The target is an acyl-homoserine-lactone synthase from Hyphomicrobiales.

Target sequence: MIHIVTPANETMYRDEMEQAWRLRHDIFVTEKGWTDLAKPDRREIDQFDTPHAIHFLAIEESRVIGYSRLLPTTRPHLLSDIMPQLCEGELPRGSDCWEWTRQAVARSHRARGKAVNPVSLALLTGIVEWGMHHGVNRLVLQMPTLYLLHVVQLHFRARPLGLPHAISGEDIIAATAEFDERTLARLRNVSGNPDSVLAPASYAYLAA

Starting minibinder sequence: MTLEELVEEIEEKAEEYGEDDPEFKEELEELKENVEDTAEELKNSKLEDAMFKIWKKIFDTLISFKYNDDEDFNFDLDF

Backbone model:
Amino acid sequence: MIHIVTPANETMYRDEMEQAWRLRHDIFVTEKGWTDLAKPDRREIDQFDTPHAIHFLAIEESRVIGYSRLLPTTRPHLLSDIMPQLCEGELPRGSDCWEWTRQAVARSHRARGKAVNPVSLALLTGIVEWGMHHGVNRLVLQMPTLYLLHVVQLHFRARPLGLPHAISGEDIIAATAEFDERTLARLRNVSGNPDSVLAPASYAYLAA
Amino acid sequence: MTLEELVEEIEEKAEEYGEDDPEFKEELEELKENVEDTAEELKNSKLEDAMFKIWKKIFDTLISFKYNDDEDFNFDLDF
Repeated sequence: MIHIVTPANETMYRDEMEQAWRLRHDIFVTEKGWTDLAKPDRREIDQFDTPHAIHFLAIEESRVIGYSRLLPTTRPHLLSDIMPQLCEGELPRGSDCWEWTRQAVARSHRARGKAVNPVSLALLTGIVEWGMHHGVNRLVLQMPTLYLLHVVQLHFRARPLGLPHAISGEDIIAATAEFDERTLARLRNVSGNPDSVLAPASYAYLAA
Repeated sequence: MTLEELVEEIEEKAEEYGEDDPEFKEELEELKENVEDTAEELKNSKLEDAMFKIWKKIFDTLISFKYNDDEDFNFDLDF
């Protein structure tokens, strides 16, 4: 199940958010070598983890096995403040457009092969479900360039924002990915799950 | 080579595969539409050659998956 965490419900997810900060540290600092993010307490929390951020947690048997973060493009975010060189023109901004960042899957749940990892697929499905309830239809992301293939295969409309750049040894591109009901249908078909991936406790934020 | 020429190449492959694999044809048509959008945005842009290389690589990778059983390539990366 995918759980959405905001200031409105964070007290119900204190242990899970602790796991999420450590998962981010394990993946981005320890594995990927982004040592500028290293913290003595082994929690990866950055300046964009404000009350305006939205956290998506994949939880299995009380364990956080996957994570994604959405940042509003109407406020400071990674593309605007950290990696503006990836965008050649005006930055995408709007209440209908959020930045998808810090996508991570626990090493114990990594899939092999050419298909999208099931945990990643569930996180993305949850983001699309959330977006459709909140008038959001576009994601901004920075990703390895070949991930554009998955964006297209999942029936997003992908729009590269500029040239790829080497960032921490990876070939990274910025793009928007627009989604709608076709995208959601595709995600459910690929996963084989026709039902919502969002935990019932998360539905309290669909109205807020 | 141009993005418009790439669109034509994708379309030719979609016709070729669509006789036997309508789902793969649909995948190629989806890719074609994304490349068409890029071509429209970048008319007379200095970025066109670089974007051609990116989309060409994506296209070649998609074709390779059709004919190649190599399982070492994992696109599901953290970011």

All structures and binding effects described here come from computation, not from measurement.

The first trial combines p.Asp37Asn, p.Leu47Pro, p.Asp70Glu and p.Glu71Pro in the binder and gives a large predicted loss. Asp37, in helix 2, forms a salt bridge with target Arg157, which neutral asparagine only grazes. Leu47, in helix 3, rests against target Glu88 and Leu163, whereas proline holds neither and may strain the helix. Either change could matter more than the two loop mutations, which have little target contact. The starting design remains the parent sequence.

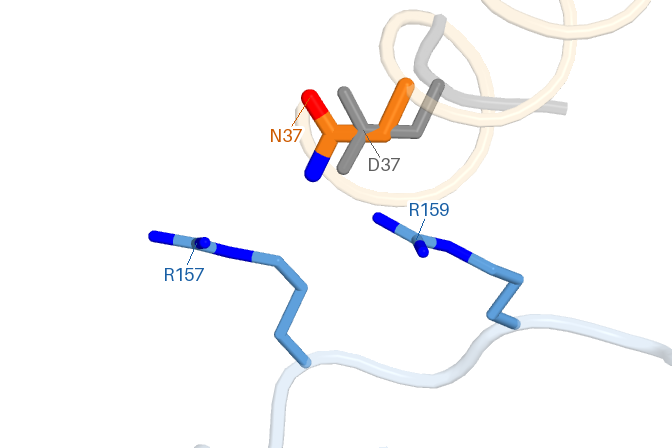
Close-up of p.Asp37Asn with target Arg157 and Arg159, showing the old side chain in gray, the new one in orange and target residues in blue. Only one of the repeated predictions is pictured each time, with dashes for its possible hydrogen bonds; the text follows the consensus of the predictions, so the two can differ.

Next, p.Ile54Val is predicted to improve binding. This helix 3 residue stays against target Pro164 while trading Thr145 for Ile173. Valine is still branched and hydrophobic but one carbon smaller, which may suit the available space. The mutation joins the parent sequence.

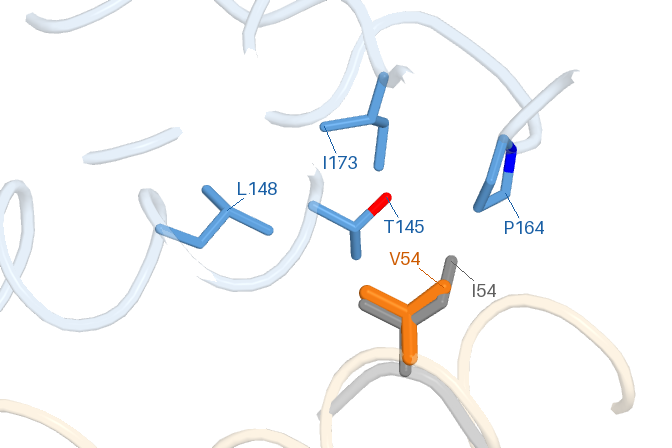
Position 54 for p.Ile54Val, with target Thr145, Leu148, Pro164 and Ile173.

With p.Phe73Tyr, predicted binding is essentially unchanged. Both rings, in the binder's C-terminal loop, only brush the target near Gly113, and the added hydroxyl finds no hydrogen-bond partner there. The parent sequence stands.

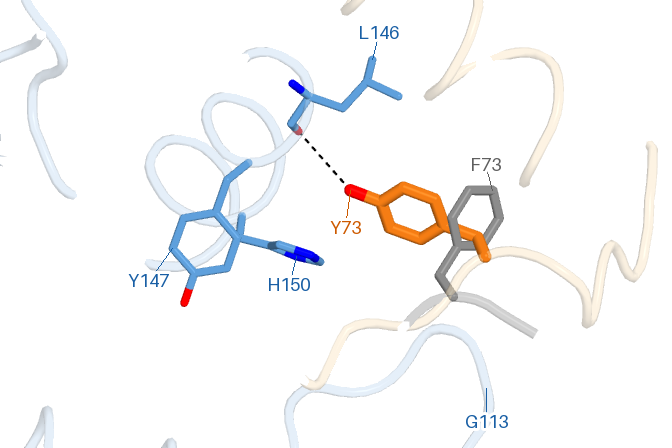
The p.Phe73Tyr site beside target Gly113, Leu146, Tyr147 and His150.

Together, p.Val54Phe, p.Phe65Tyr, p.Asp72Ile and p.Asp78Asn are computed to be unfavorable. The bulky Phe54 reaches target Thr145 and Leu148 but leaves Pro164. At the end of helix 3, Tyr65 gives up phenylalanine's hold on target Lys114 and Leu149, a plausible cost. In the loop, Ile72 hardly meets the target, and Asn78 still lies against target Ile27 and Phe28. None is kept.

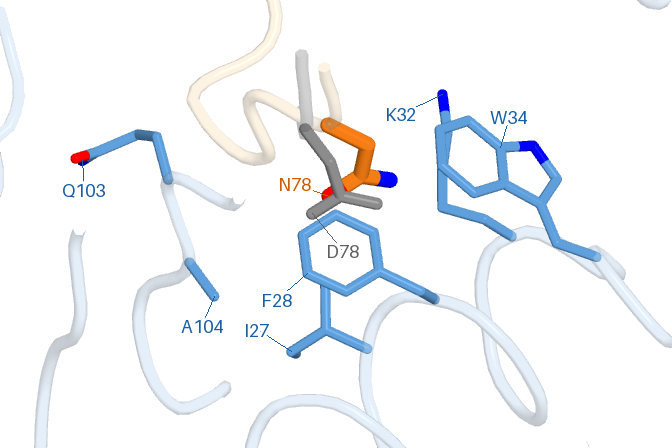
Target Ile27, Phe28, Lys32, Trp34, Gln103 and Ala104 around p.Asp78Asn.

A design carrying p.Asn34Gly and p.Leu47Thr is much less likely to bind, by the model, and is dropped. Asn34 in helix 2 lies against target Val152 and hydrogen-bonds to the backbone of Ala158. Glycine has no side chain for either job and tends to destabilize helices. Thr47 retains target Leu163 but not Glu88, so both mutations may contribute.

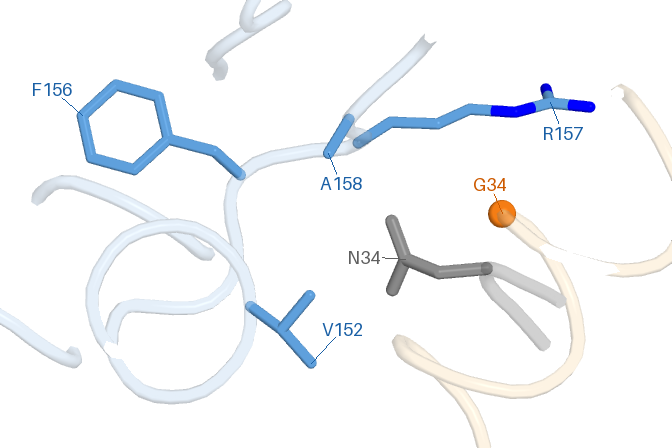
Close-up of p.Asn34Gly with target Val152, Phe156, Arg157 and Ala158.

The loop pair p.Phe75Met and p.Leu77Ala has no clear effect on predicted binding. Met75 keeps target His150 and adds Lys114 and a backbone hydrogen bond with Gly113, but leaves Tyr147. Ala77 settles against target Pro144 and Tyr147, where leucine had no firm contact. The loop seems to exchange one arrangement for a comparable one, and the parent sequence is retained.

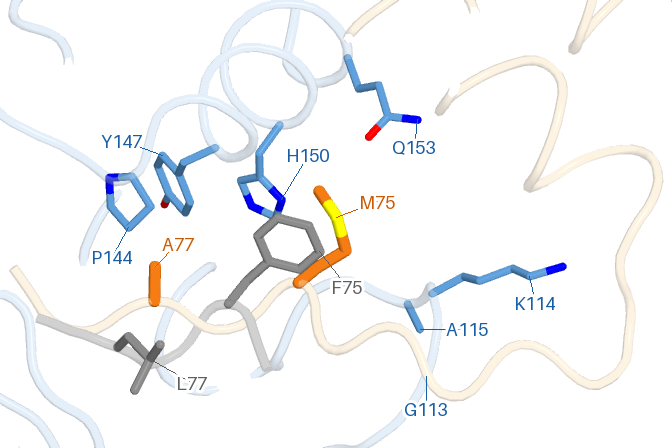
The p.Phe75Met and p.Leu77Ala sites with target Gly113, Lys114, Pro144, Tyr147 and His150.

On its own, p.Leu62Phe is predicted to weaken binding and is not adopted. The ring keeps this helix 3 position on target Leu149 and extends to Gln153, which loses its hydrogen bond with binder Glu27. Although Glu27 gains a salt bridge with target Arg186, the extra bulk may disturb a site that leucine already fits.

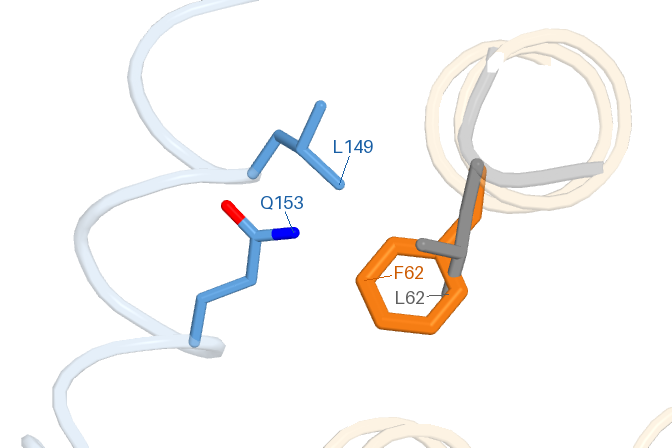
Target Leu149 and Gln153 next to p.Leu62Phe.

Combining p.Glu41Asp and p.Leu77Phe yields a predicted gain. In helix 2, the shorter Asp41 preserves the salt bridge to target Arg159. Phe77 turns a loosely placed loop residue into one that lies against target Pro144, Leu146 and Tyr147, a nonpolar patch well suited to an aromatic ring. That is an appealing explanation, though neither mutation is tested alone. Both enter the parent sequence.

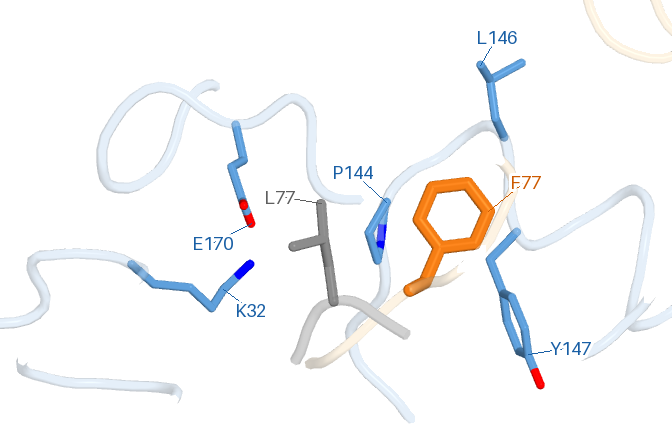
Position 77 for p.Leu77Phe, with target Lys32, Pro144, Leu146, Tyr147 and Glu170.

The mutation p.Phe65Val is predicted to impair binding. Valine keeps the packing and backbone hydrogen bond with target Lys114 but no longer reaches Leu149, and binder Asp70 and Phe73 lose contacts around target Gly113. Since tyrosine also loses Leu149, the site may need both the length and the nonpolar tip of phenylalanine. Phe65 stays.

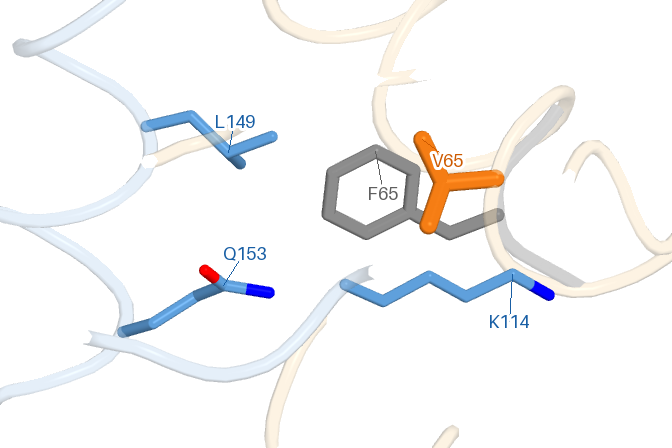
Close-up of p.Phe65Val with target Lys114, Leu149 and Gln153.

The set p.Glu26Leu, p.Leu47Arg, p.Leu62Tyr and p.Phe77Trp is computed to be strongly unfavorable. Leu26 has no stable partner, Arg47 forms a salt bridge with target Glu88 but abandons Leu163, and Tyr62 again puts a ring on target Leu149. Trp77 shifts from target Pro144 and Leu146 toward Trp100, Gln103, Leu124, His150 and Leu154. A longer list of neighbors need not mean a better fit, and the set is rejected without a single cause emerging.

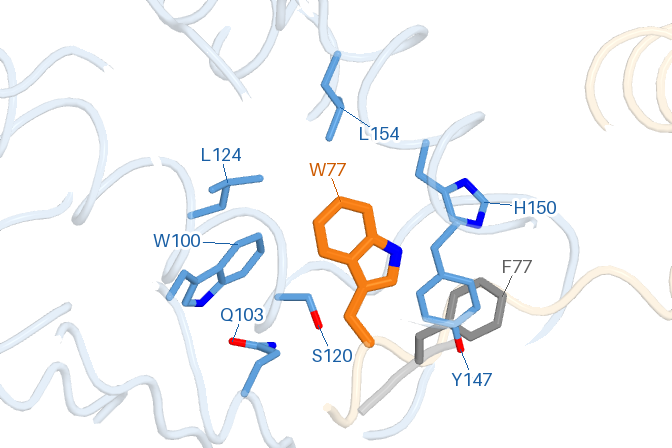
The p.Phe77Trp site among target Trp100, Gln103, Leu124, Tyr147, His150 and Leu154.

For p.Asn74Asp, the prediction is neutral. Either loop residue rests against target Arg112, and the new negative charge forms no salt bridge despite the nearby arginine. The parent sequence keeps Asn74.

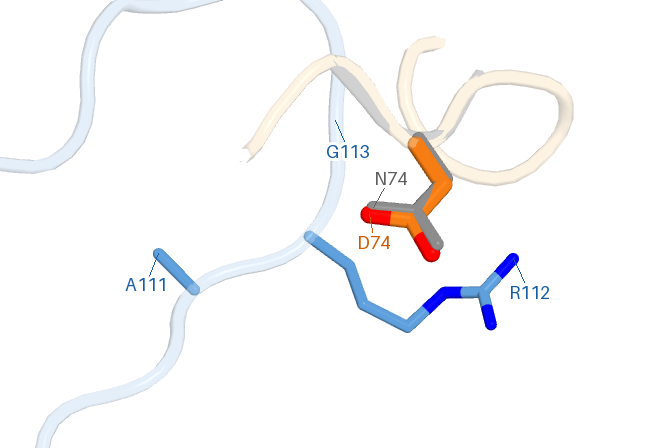
Target Ala111, Arg112 and Gly113 beside p.Asn74Asp.

Introducing p.Leu42Tyr, p.Asp69Pro, p.Phe73Tyr and p.Asp78Asn is predicted to strengthen binding. Tyr42 in helix 2 hydrogen-bonds to the backbone of target Pro160, where leucine had no lasting contact. Pro69 scarcely touches the target but may stiffen the loop, while Tyr73 keeps phenylalanine's contacts with target Gly113 and Lys114. Asn78 gives up a salt bridge with target Arg110 yet retains hydrogen bonds to Lys32 and Val105, and binder Asp72 gains a salt bridge with target Arg112. Credit cannot be assigned, although Tyr73 alone was neutral earlier. All four pass into the parent sequence.

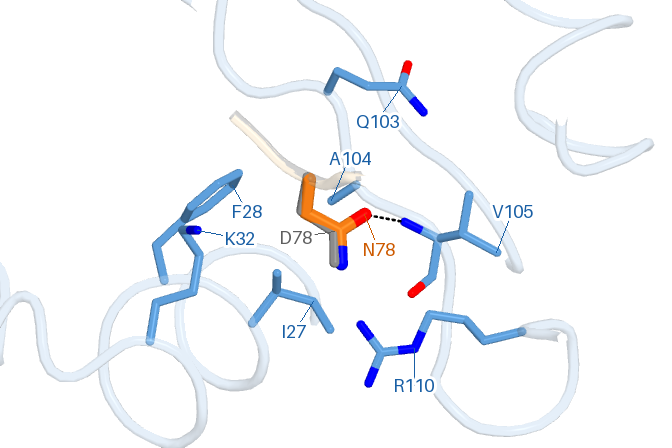
Position 78 for p.Asp78Asn, with target Ile27, Lys32, Ala104, Val105 and Arg110.

A large predicted loss follows p.Glu33Trp, p.Asp37Pro, p.Ile58Val and p.Tyr73Glu. The first two remove helix 2 salt bridges to target Arg157 and Arg159, leaving only packing, and proline may also bend the helix. Val58 in helix 3 keeps target Leu148 and Leu149 but not Leu146. Glu73 loses the packing and backbone hydrogen bond at target Gly113. The damage may well be shared, and all four are discarded.

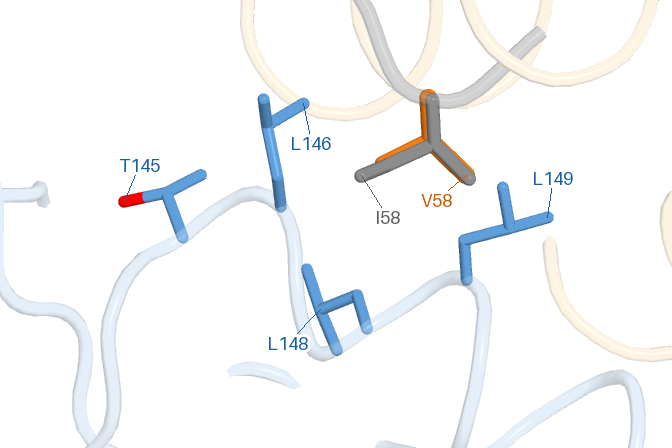
Close-up of p.Ile58Val with target Thr145, Leu146, Leu148 and Leu149.

With p.Pro69Trp, the binder is less likely to bind, by the model. Tryptophan lies against target Lys114, which proline only skims, but binder Tyr73, Asn74 and Phe75 lose contacts with target Arg112 and Gly113. The loop apparently rearranges at a cost that its new contacts do not repay. Pro69 remains.

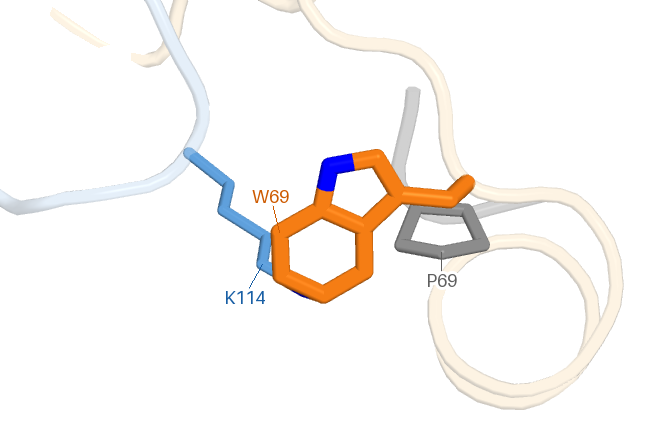
Target Lys114 next to p.Pro69Trp.

The combination p.Leu47Ala, p.Phe75Leu, p.Phe77Leu and p.Phe79Tyr is predicted to weaken binding. Ala47 all but loses target Leu163. Leu75 moves from target Lys114 and Leu146 to Val116 and His150, and Leu77 leaves the Pro144 patch for target Lys32. Terminal Phe79 nestles among target Trp100, Leu141, Met143 and Tyr147, whereas Tyr79 turns toward Trp34 and hydrogen-bonds to Glu170. The loop's hydrophobic anchors seem displaced, and the parent sequence is unchanged.

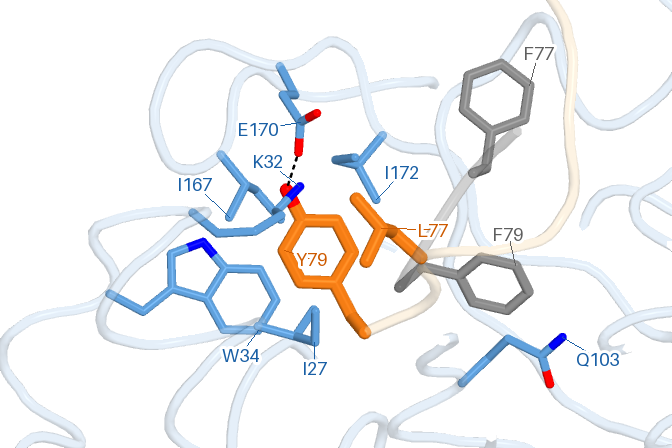
The p.Phe79Tyr and p.Phe77Leu sites with target Lys32, Trp34, Gln103, Glu170 and Ile172.

Pairing p.Leu47Asn with p.Lys57Arg leaves predicted binding about level, so neither is carried forward. Asn47 hydrogen-bonds to target Glu88 and stays on Leu163, while Arg57 in helix 3 keeps target Leu146 and adds a salt bridge with Asp171. Position 47 may tolerate a polar residue that holds both partners, or the arginine may mask a cost.

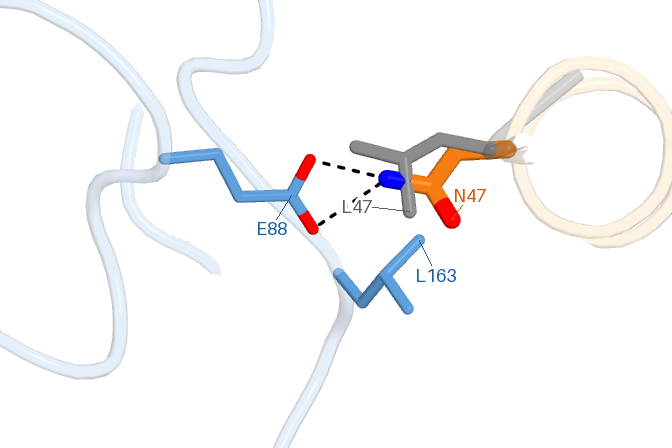
Close-up of p.Leu47Asn with target Glu88 and Leu163.

The pair p.Glu33Asp and p.Asp72Ser is computed to be unfavorable and is set aside. Asp33 keeps the charge but, perhaps for lack of reach, exchanges its salt bridge with target Arg157 for a backbone hydrogen bond. Ser72 loses the salt bridge with target Arg112, and binder Tyr73 and Asn74 also slip from their partners. Either lost charge pair could contribute.

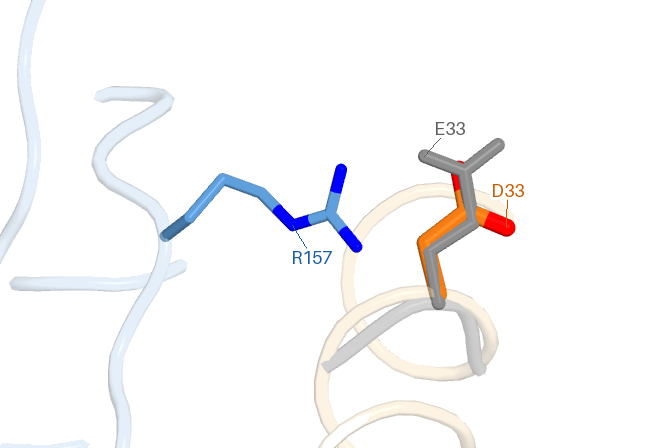
Target Arg157 beside p.Glu33Asp.

The best design overall carries p.Glu41Asp, p.Leu42Tyr, p.Ile54Val, p.Asp69Pro, p.Phe73Tyr, p.Leu77Phe and p.Asp78Asn. It is predicted to bind far better than the starting design, with a confidently modelled interface.

Final sequence: MTLEELVEEIEEKAEEYGEDDPEFKEELEELKENVEDTAEDYKNSKLEDAMFKVWKKIFDTLISFKYNPDEDYNFDFNF

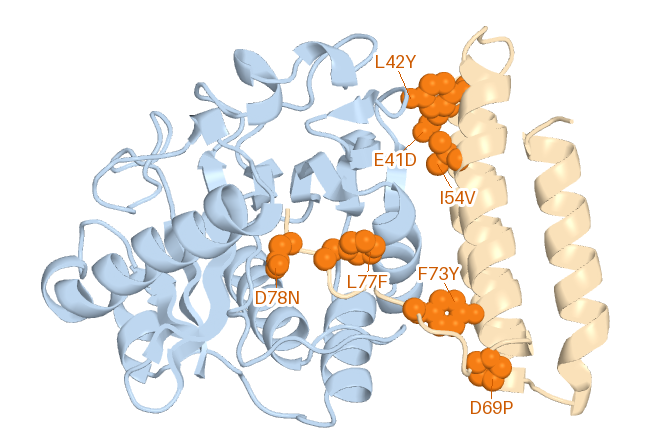
The final complex, with the target in pale blue, the binder in pale orange and side chains that differ from the start as orange spheres.

Against this target, the predictions favor an acidic face on binder helix 2, with Glu30 pairing with target Arg182, and Glu33, Asp37 and Asp41 with target Arg157 and Arg159. Binder Asn34 and Tyr42 add hydrogen bonds to the target backbone. On helix 3 they favor closely fitted hydrophobic side chains: Leu47, Met51 and a compact Val54 along target Pro160 to Pro164, then Trp55, Ile58, Leu62 and Phe65 over target Leu146 to Val152. In the binder's loop, they favor Phe77 and Phe79 against the nonpolar surface around target Pro144 and Tyr147, with Asp72 to Phe75 following target Arg112 to Lys114.

The clearest things to avoid, each predicted to impair binding alone, are phenylalanine at binder position 62, valine at 65 and tryptophan at 69. Evidence from combined mutations also argues, less directly, against proline or glycine at helical contacts, removing salt bridges to target Arg157, and displacing the terminal phenylalanines.